# Side-chain replacements in a minibinder against a HEPN AbiU2-like protein

A phenylalanine sits on a helical face of this target, with a histidine and a valine about one turn away and charged side chains on either side. The target is a HEPN AbiU2-like domain-containing protein from Pseudomonadota, and the binder is a 65-residue, three-helix miniprotein.

Target sequence: MPSAKDNSHETFQLLYVAQLDLSHAAFFADQLRVKGWHFEPWEVHWKKYLHQAAYVTSLVVSYGRPFTESRSWAKFPKRILRGLNQQQKELHGRLLTLRNEVYAHTDVQARKIRPITIEGKPSAIEVLPSMRFSDTELQEIRELIHVISFGVNERLEELSKNVAEQHYG

Starting binder: MNYDDPEFRRYLEEYAQQSRRYYDQKYPSQPAEERKEAVARFVARQFTGHLDDELIRIVLDLLRR

The two are predicted to dock like this:
């Protein structure tokens, strides 16, 4: 059975970095709201839509980083996620799916190109991730980030206390 | 980071007030000063990755206004 001390240090390191990733995600979500950047591609000049897309990309990449399974010896504590309500769990999954779609965008085989029929003729489309969240969605994302960030902070406080107690044992 | 930057101060204040509202709802029985101190530590950790005493003090001042 692995030592609780060893697991605690790895979990602390994971959560320490996670709080930074989540704070960056919160910043990008807040900026999208402050700037009013929830445009569809046809609603604004192409350059502004690309700037919006950069912030949306940064939001989903930063948000998703703590939950990337291959990046850590420890895994993100499932207990923190159990506190999410059903809507928040669904939003969490949507953000991770979108993060994966952003990563897959750079690989031809990973790009979602589907054969379709247009007016009886074979054709194809490339399904690209949406680079837009509504203001309401950004508010929900921000609340989700806060709930998870609070749970991360509470766990970091616990781990810091346990480490100090172990030093006297 | 420049803690005197007015744009930073506005963002920090909004972040802190949002965090306080969440913390107050979650721990309504905890004494108000303890909640503010917990929020200040939370916010400081979010912005710097550690418990920066200067930032904690700044956030506490914002929450006590």
């Amino acid at each position: 059975m692995p030592s609780a001390k060893d697991n605690s240090h790895e979990t602390f390191q994971l959560l320490y970095v996670a709080q930074l990733d989540l704070s960056h995600a919160a910043f990008f979500a807040d900026q999208l709201r402050v700037k009013g950047w929830h445009f569809e591609p046809w609603e604004v000049h192409w350059k502004k839509y690309l700037h919006q897309a950069a912030y949306v990309t940064s939001l989903v990449v930063s948000y998703g980083r703590p939950f990337t399974e291959s990046r850590s010896w420890a895994k993100f504590p499932k207990r923190i996620l159990r506190g999410l309500n059903q809507q928040q769990k669904e939003l969490h999954g949507r953000l991770l799916t979108l993060r994966n779609e952003v990563y897959a965008h750079t690989d031809v085989q990973a790009r979602k190109i589907r054969p379709i029929t247009i007016e009886g003729k074979p054709s194809a489309i490339e399904v690209l991730p949406s680079m837009r969240f509504s203001d309401t969605e950004l508010q929900e994302i921000r609340e989700l980030i806060h709930v998870i960030s609070f749970g991360v902070n509470e766990r970091l406080e616990e781990l810091s206390k346990n480490v100090a107690e172990q030093h006297y044992g | 980071m420049n803690y005197d930057d007015p744009e930073f101060r506005r963002y920090l204040e909004e972040y802190a007030q949002q965090s306080r509202r969440y913390y107050d709802q979650k721990y309504p029985s905890q004494p108000a000063e303890e909640r503010k101190e917990a929020v200040a530590r939370f916010v400081a950790r979010q912005f710097t990755g550690h418990l920066d005493d200067e930032l904690i003090r700044i956030v506490l001042d914002l929450l006590r206004r």

At the start, binder helix 1 ran from target F27 and D30 past H146 to that phenylalanine, F150, while helix 2 and the following loop reached target N153, E157, S23, Q19 and Y16. Every structure and outcome here reflects a computed view of the interface, and none was measured in a lab. Each variant was built on the current lead, initially the starting design.

## Y22→Q and Y27→D

Binder Y22 rested against target V147 and F150, and binder Y27 hydrogen-bonded to target E154. The variant was a poorer predicted binder and could not be placed reliably. Lost aromatic packing may have mattered, as may an aspartate facing a glutamate.

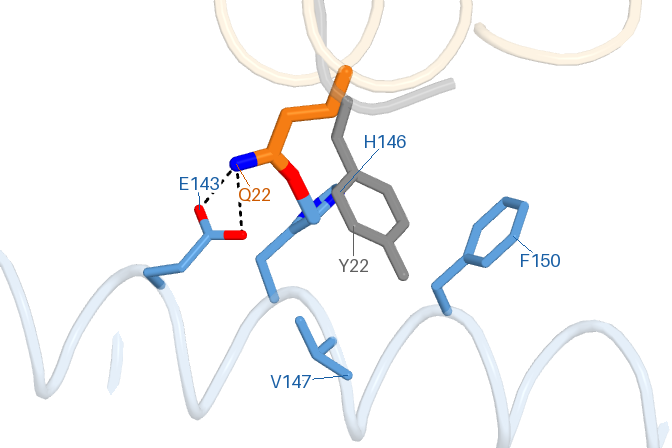
Y22→Q near target E143, H146, V147 and F150, with the old side chain gray, the new one orange and target residues blue. Dashes in these pictures mark polar contacts in a single prediction; the text goes by what most predictions agree on, which may be fewer bonds.

## R45→E and G49→A

Binder R45 touched target Q19 and hydrogen-bonded to N153, while binder G49 made backbone hydrogen bonds to target Y16 and Q19. The pair came out behind in the prediction, with no dependable pose. Plausibly the glutamate repelled target E157, or the loop needed glycine's flexibility.

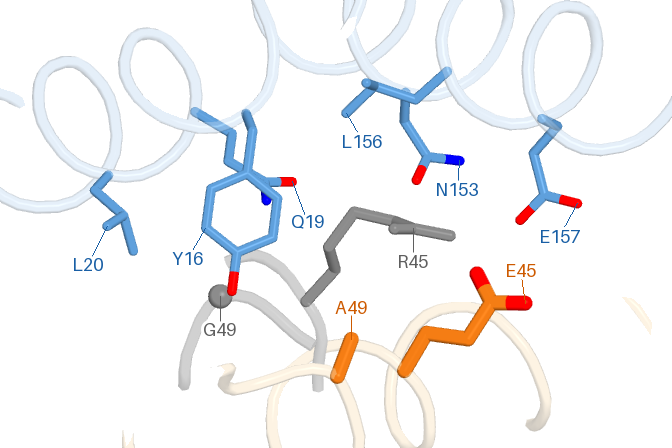
R45→E and G49→A, laid onto the earlier pose, near target Y16, Q19, N153 and E157.

## Y11→K and Y27→F

Binder Y11 lay against target F27 and hydrogen-bonded to D30, and binder Y27 bonded to target E154. The replacements were computed to be unfavorable, and the docking became uncertain. One removed a ring and the other a hydroxyl, and either loss could be responsible.

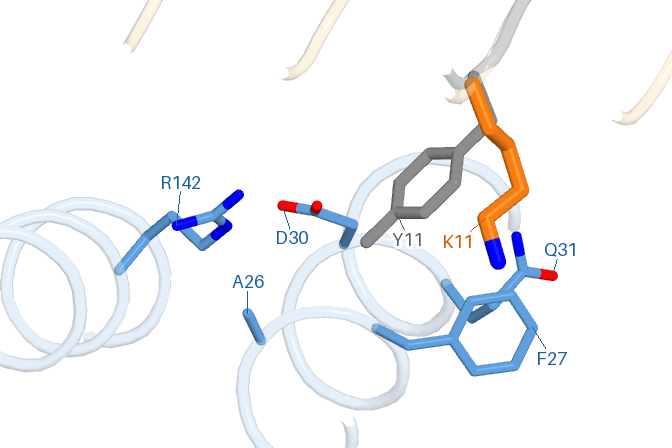
Y11→K, laid onto the earlier pose, near target F27, D30 and Q31.

## S19→M and R41→Y

Binder S19 hydrogen-bonded to target H146, and binder R41 formed a salt bridge with target E157. This variant scored below the starting design and had no clear binding mode. Methionine may have crowded the histidine, and tyrosine could not supply arginine's charge.

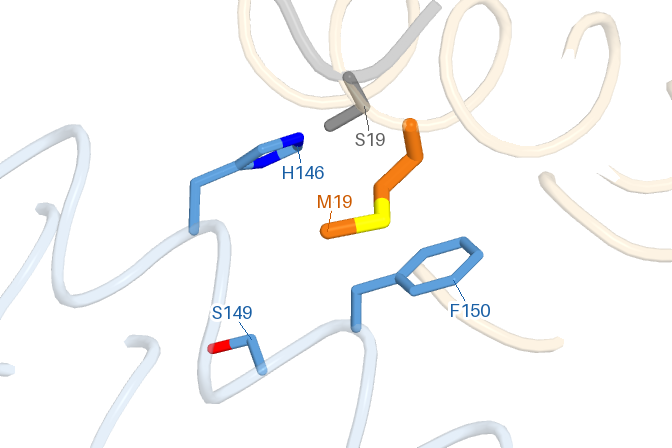
S19→M beside target H146, S149 and F150.

## E14→D, R20→L, Y22→R and V39→T

Of these binder residues, only Y22 had steady target contacts, with V147 and F150. The variant was a better predicted binder and became the current lead, with all four replacements carried forward.

Binder R22 kept that packing, added a salt bridge to target E143, and both touched and hydrogen-bonded to target H146. Arginine probably suited the spot because its hydrocarbon stem can cover a nonpolar patch while its charged tip reaches an acid at the edge. Nearby, binder Q18 switched from target R142 to E143 and binder Y23 gained a hydrogen bond to target N153, though binder Y11 slipped off target F27. The other three replacements may share the credit.

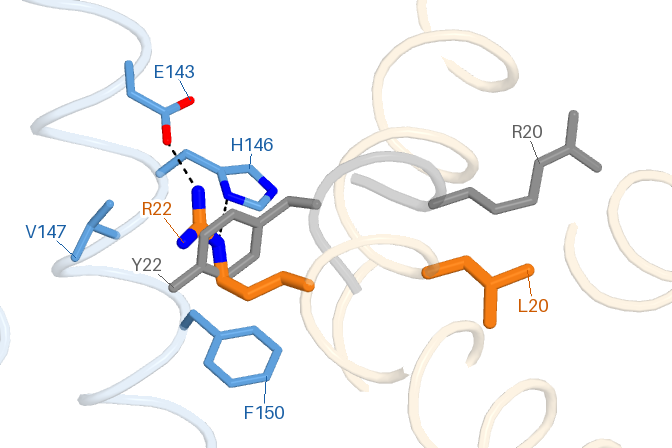
Y22→R and R20→L, with target E143, H146, V147 and F150.

## R22→Y and Y23→F

Binder R22 spanned target E143 to F150, and binder Y23 touched F150 and bonded to N153. The changes were expected to hurt binding. Both new rings still met target F150, but the polar links from these positions to E143, H146 and N153 disappeared, suggesting that packing alone was not enough to match the current lead.

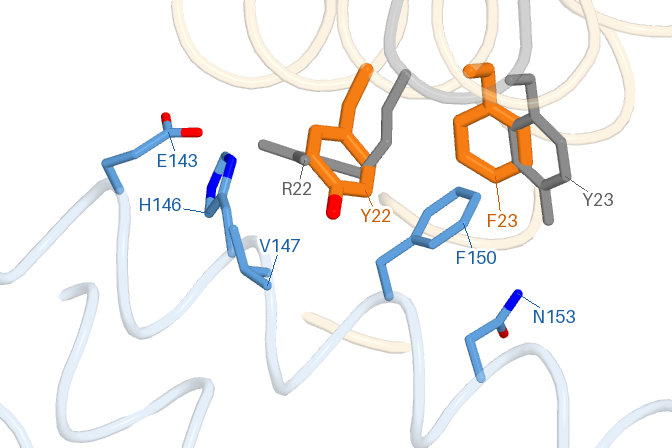
R22→Y and Y23→F near target E143, H146, F150 and N153.

## S19→Y and R45→N

Binder S19 bonded to target H146, while binder R45 now paired with target E157 as well as contacting Q19 and N153. The prediction put this variant behind, without a trustworthy pose. Tyrosine may have been too bulky, or asparagine too short and neutral to stand in for arginine.

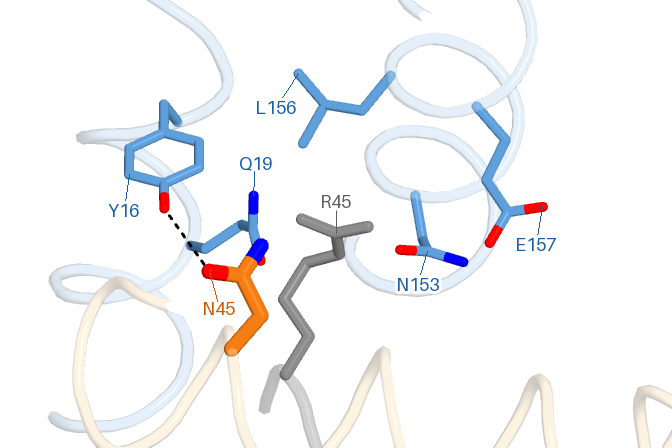
R45→N near target Q19, N153 and E157.

## Y15→R, R22→L, F42→L and R45→Q

Binder Y15 leaned on target R142 and H146, and binder F42 on target S149, F150 and N153. The binder's two arginines held salt bridges to target E143 and E157. The variant scored far below the current lead, and its placement was unresolved. Removing both rings and both bridges probably stripped too much of the interface, though no single replacement can be blamed.

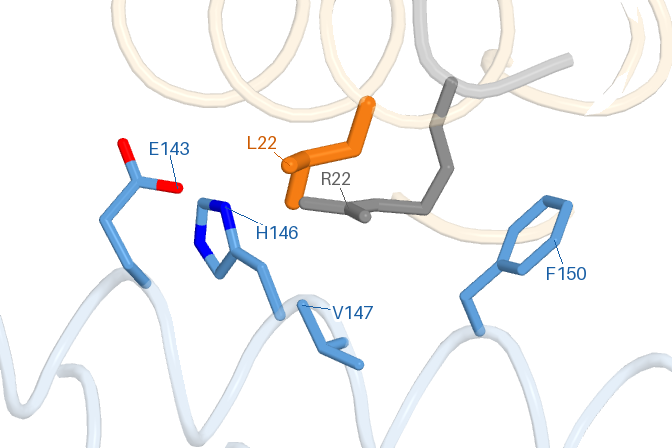
R22→L beside target E143, H146, V147 and F150.

## S19→H and R41→P

Binder S19 and R41 engaged target H146 and E157, respectively. This was a much poorer predicted binder, with no settled pose. Proline likely disturbed helix 2, since it lacks the backbone NH that a helix uses, and histidine may not have fitted in serine's space.

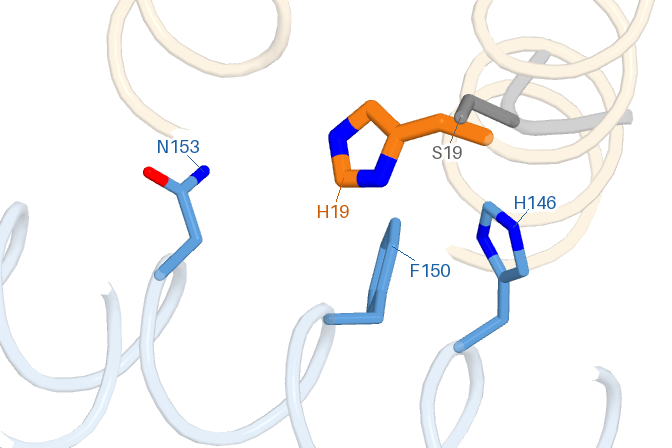
S19→H near target H146, F150 and N153.

## R22→Q and T39→V

Binder R22 paired with target E143 and lay across H146, V147 and F150, whereas binder T39 had no lasting target contact. The variant came out behind in the prediction. Q22 still touched target H146 and F150 but lost the salt bridge, the hydrogen bond and the V147 contact. Because position 39 stayed off the interface, this was the clearest hint that arginine's charge and reach mattered.

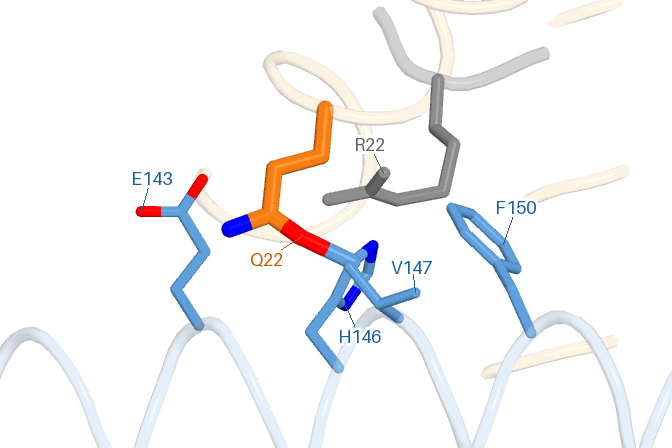
R22→Q against target E143, H146, V147 and F150.

## R41→N and Q46→R

Binder R41 bridged to target E157, and binder Q46 only grazed target Q19, S23 and S149. Together the replacements were computed to be unfavorable. R46 settled against target S23 with a backbone hydrogen bond, and binder D14 paired with target R142, but N41 found no partner. The lost bridge to E157 may have outweighed those gains.

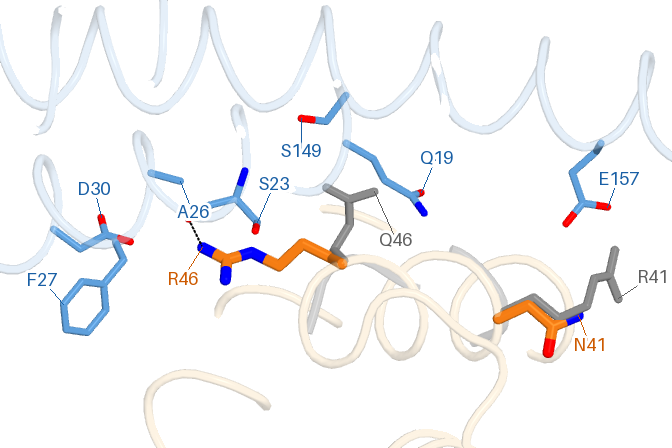
Q46→R and R41→N, with target Q19, S23, S149 and E157.

## Y11→E and Q18→E

Binder Y11 touched and hydrogen-bonded to target D30, and binder Q18 bonded to target E143 while resting on H146. Predicted binding was about unchanged, so the current lead stayed. E11 lost steady contact, E18 sat near the like-charged target E143, and binder R22 let go of target H146 and V147. New packing by binder F42 on target H146 and binder R45 on target L156 may have compensated, but the contacts do not fully explain the tie.

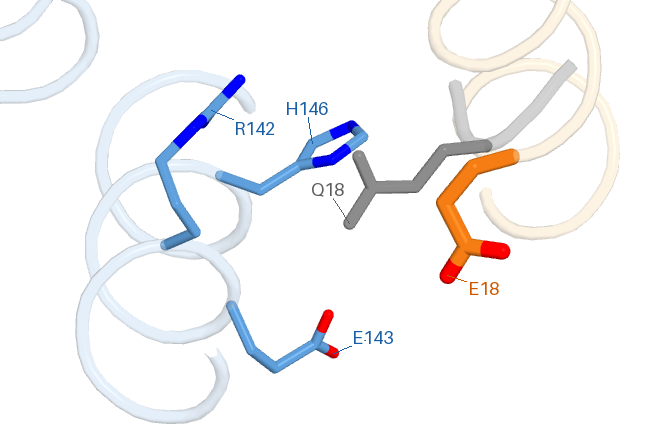
Q18→E near target R142, E143 and H146.

## Y23→M, F42→N, Q46→R and G49→A

Binder Y23 and F42 both contacted target F150 and N153. Binder Q46 brushed the surface, and G49 made a backbone hydrogen bond to target Y16. The set was expected to hurt binding badly, and no reliable complex emerged. Losing both rings around target F150 is a plausible cause, though the loop replacement could also have contributed.

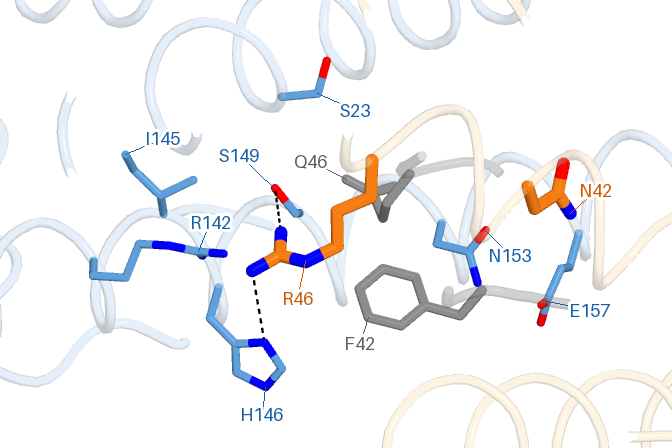
Q46→R and F42→N near target S23, H146, S149 and N153.

## S19→N and H50→M

Binder S19 hydrogen-bonded to target H146, while binder H50 made only glancing contact with target Y16. The variant fell far behind in the prediction and lacked a convincing pose. Every larger residue tried at binder position 19 had now accompanied a setback, which suggested a tight space, although none was tested alone.

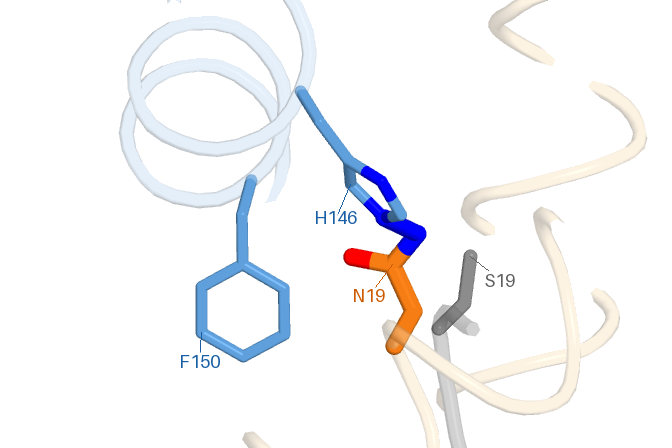
S19→N beside target H146 and F150.

## R22→I and Y23→W

Binder R22 and Y23 shared target F150 and made polar links to E143 and N153, respectively. The result was a poorer predicted binder of uncertain orientation. Isoleucine cannot form a salt bridge, and tryptophan may have been too large for the space.

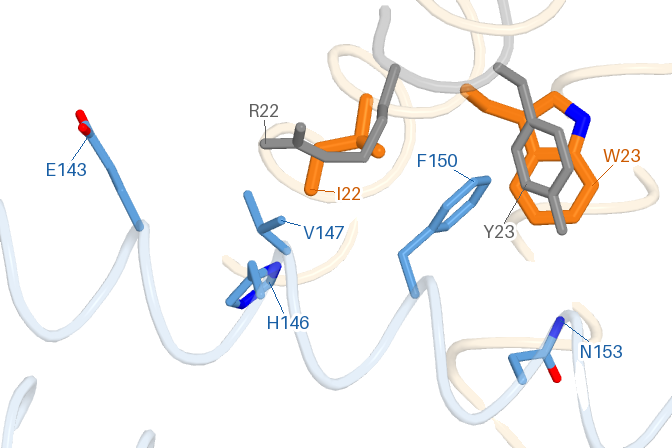
R22→I and Y23→W near target E143, H146, F150 and N153.

## Q30→L and T48→A

Neither binder Q30, in a loop, nor T48, in helix 2, touched the target steadily. This variant scored above the current lead and replaced it, so both replacements were kept. The contacts did not change and offer no explanation. Alanine favors helices more than threonine does, so a steadier helix 2 is one possibility.

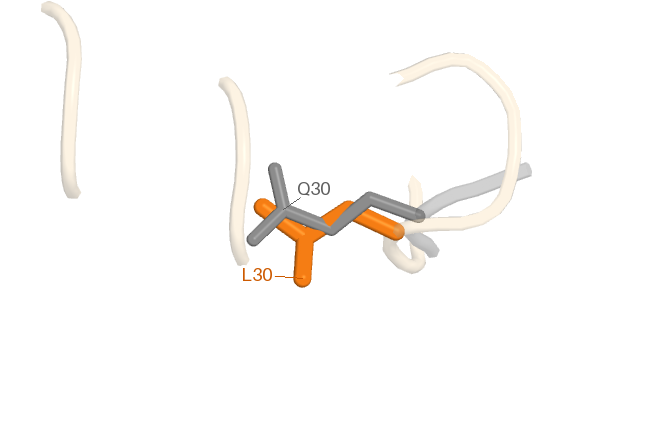
Q30→L, with no target residue close enough to draw.

## L12→A and K36→L

Binder L12 in helix 1 and K36 in helix 2 also lacked steady target contacts. The variant was a far better predicted binder and became the current lead.

Neither new side chain engaged the target, but the early part of helix 1 gained contacts. Binder E7 hydrogen-bonded to target Q31, binder R10 paired with target D30, and binder Y11 moved its hydrogen bond from D30 to the backbone of target F27. Binder Y15 lost target R142, and binder Y23 lost its bond to target N153. Repacking within the binder may have adjusted how helix 1 met the surface.

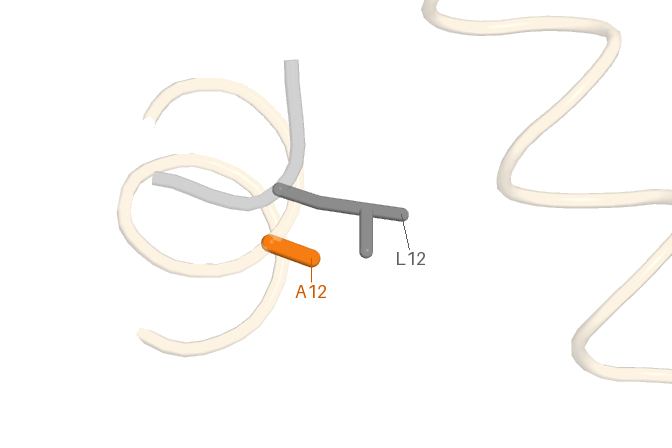
L12→A, with no target residue within drawing range.

## D53→P and R57→E

Binder D53 and R57 sat in helix 3 without lasting target contacts. The variant came out about level in the prediction and was not adopted. Both positions stayed off the interface, and binder Y23 regained its bond to target N153. Proline was perhaps tolerated because it lay near the start of the helix.

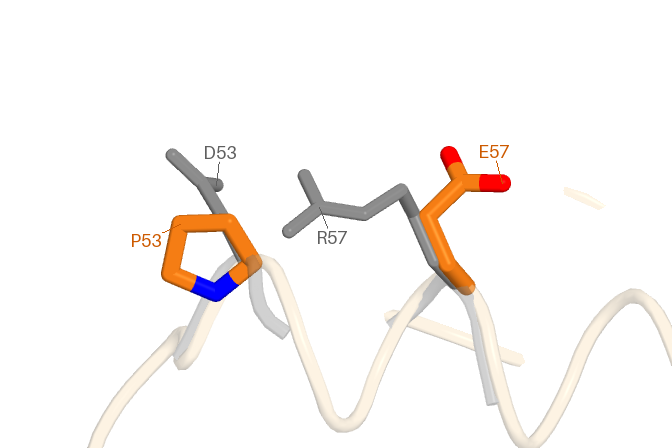
D53→P and R57→E, with no target residue near enough to show.

## The final design and what this target wants

The best design was the L12→A and K36→L variant, which also carried E14→D, R20→L, Y22→R, Q30→L, V39→T and T48→A. It came out far ahead of the start, with a confidently predicted interface.

Final binder: MNYDDPEFRRYAEDYAQQSLRRYDQKYPSLPAEERLEATARFVARQFAGHLDDELIRIVLDLLRR

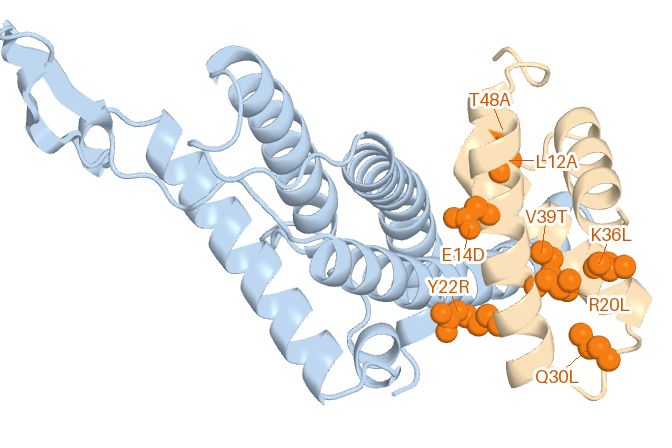
The final complex, with the target pale blue, the binder pale orange and side chains that differ from the start as orange spheres.

The predictions favored aromatic residues around target F150, supplied by binder Y23, Y27 and F42, and positive side chains facing the surrounding acids: binder R22 at target E143, K26 at E154 and R45 at E157. Arginine appeared especially suited to position 22, where it combined packing with charge pairing. Beside target H146, the favored arrangement was a small serine at binder position 19, with Y15 and Q18 resting on the histidine. Binder R10 and Y11 held one edge at target D30 and F27, while backbone hydrogen bonds tied binder Q46 and G49 to target S23 and Y16.

The predictions disfavored variants that enlarged binder S19, replaced G49, altered the rings around target F150, or gave up binder R22, R41 or R45, although R41 had no steady contact in the final model. All of these replacements came in combinations, so each preference is an inference. Binder positions 11 and 18 tolerated glutamate together. Two of the gains came from alanine and leucine at positions without steady target contacts, so the predictions also favored tuning the scaffold that holds the interface in place.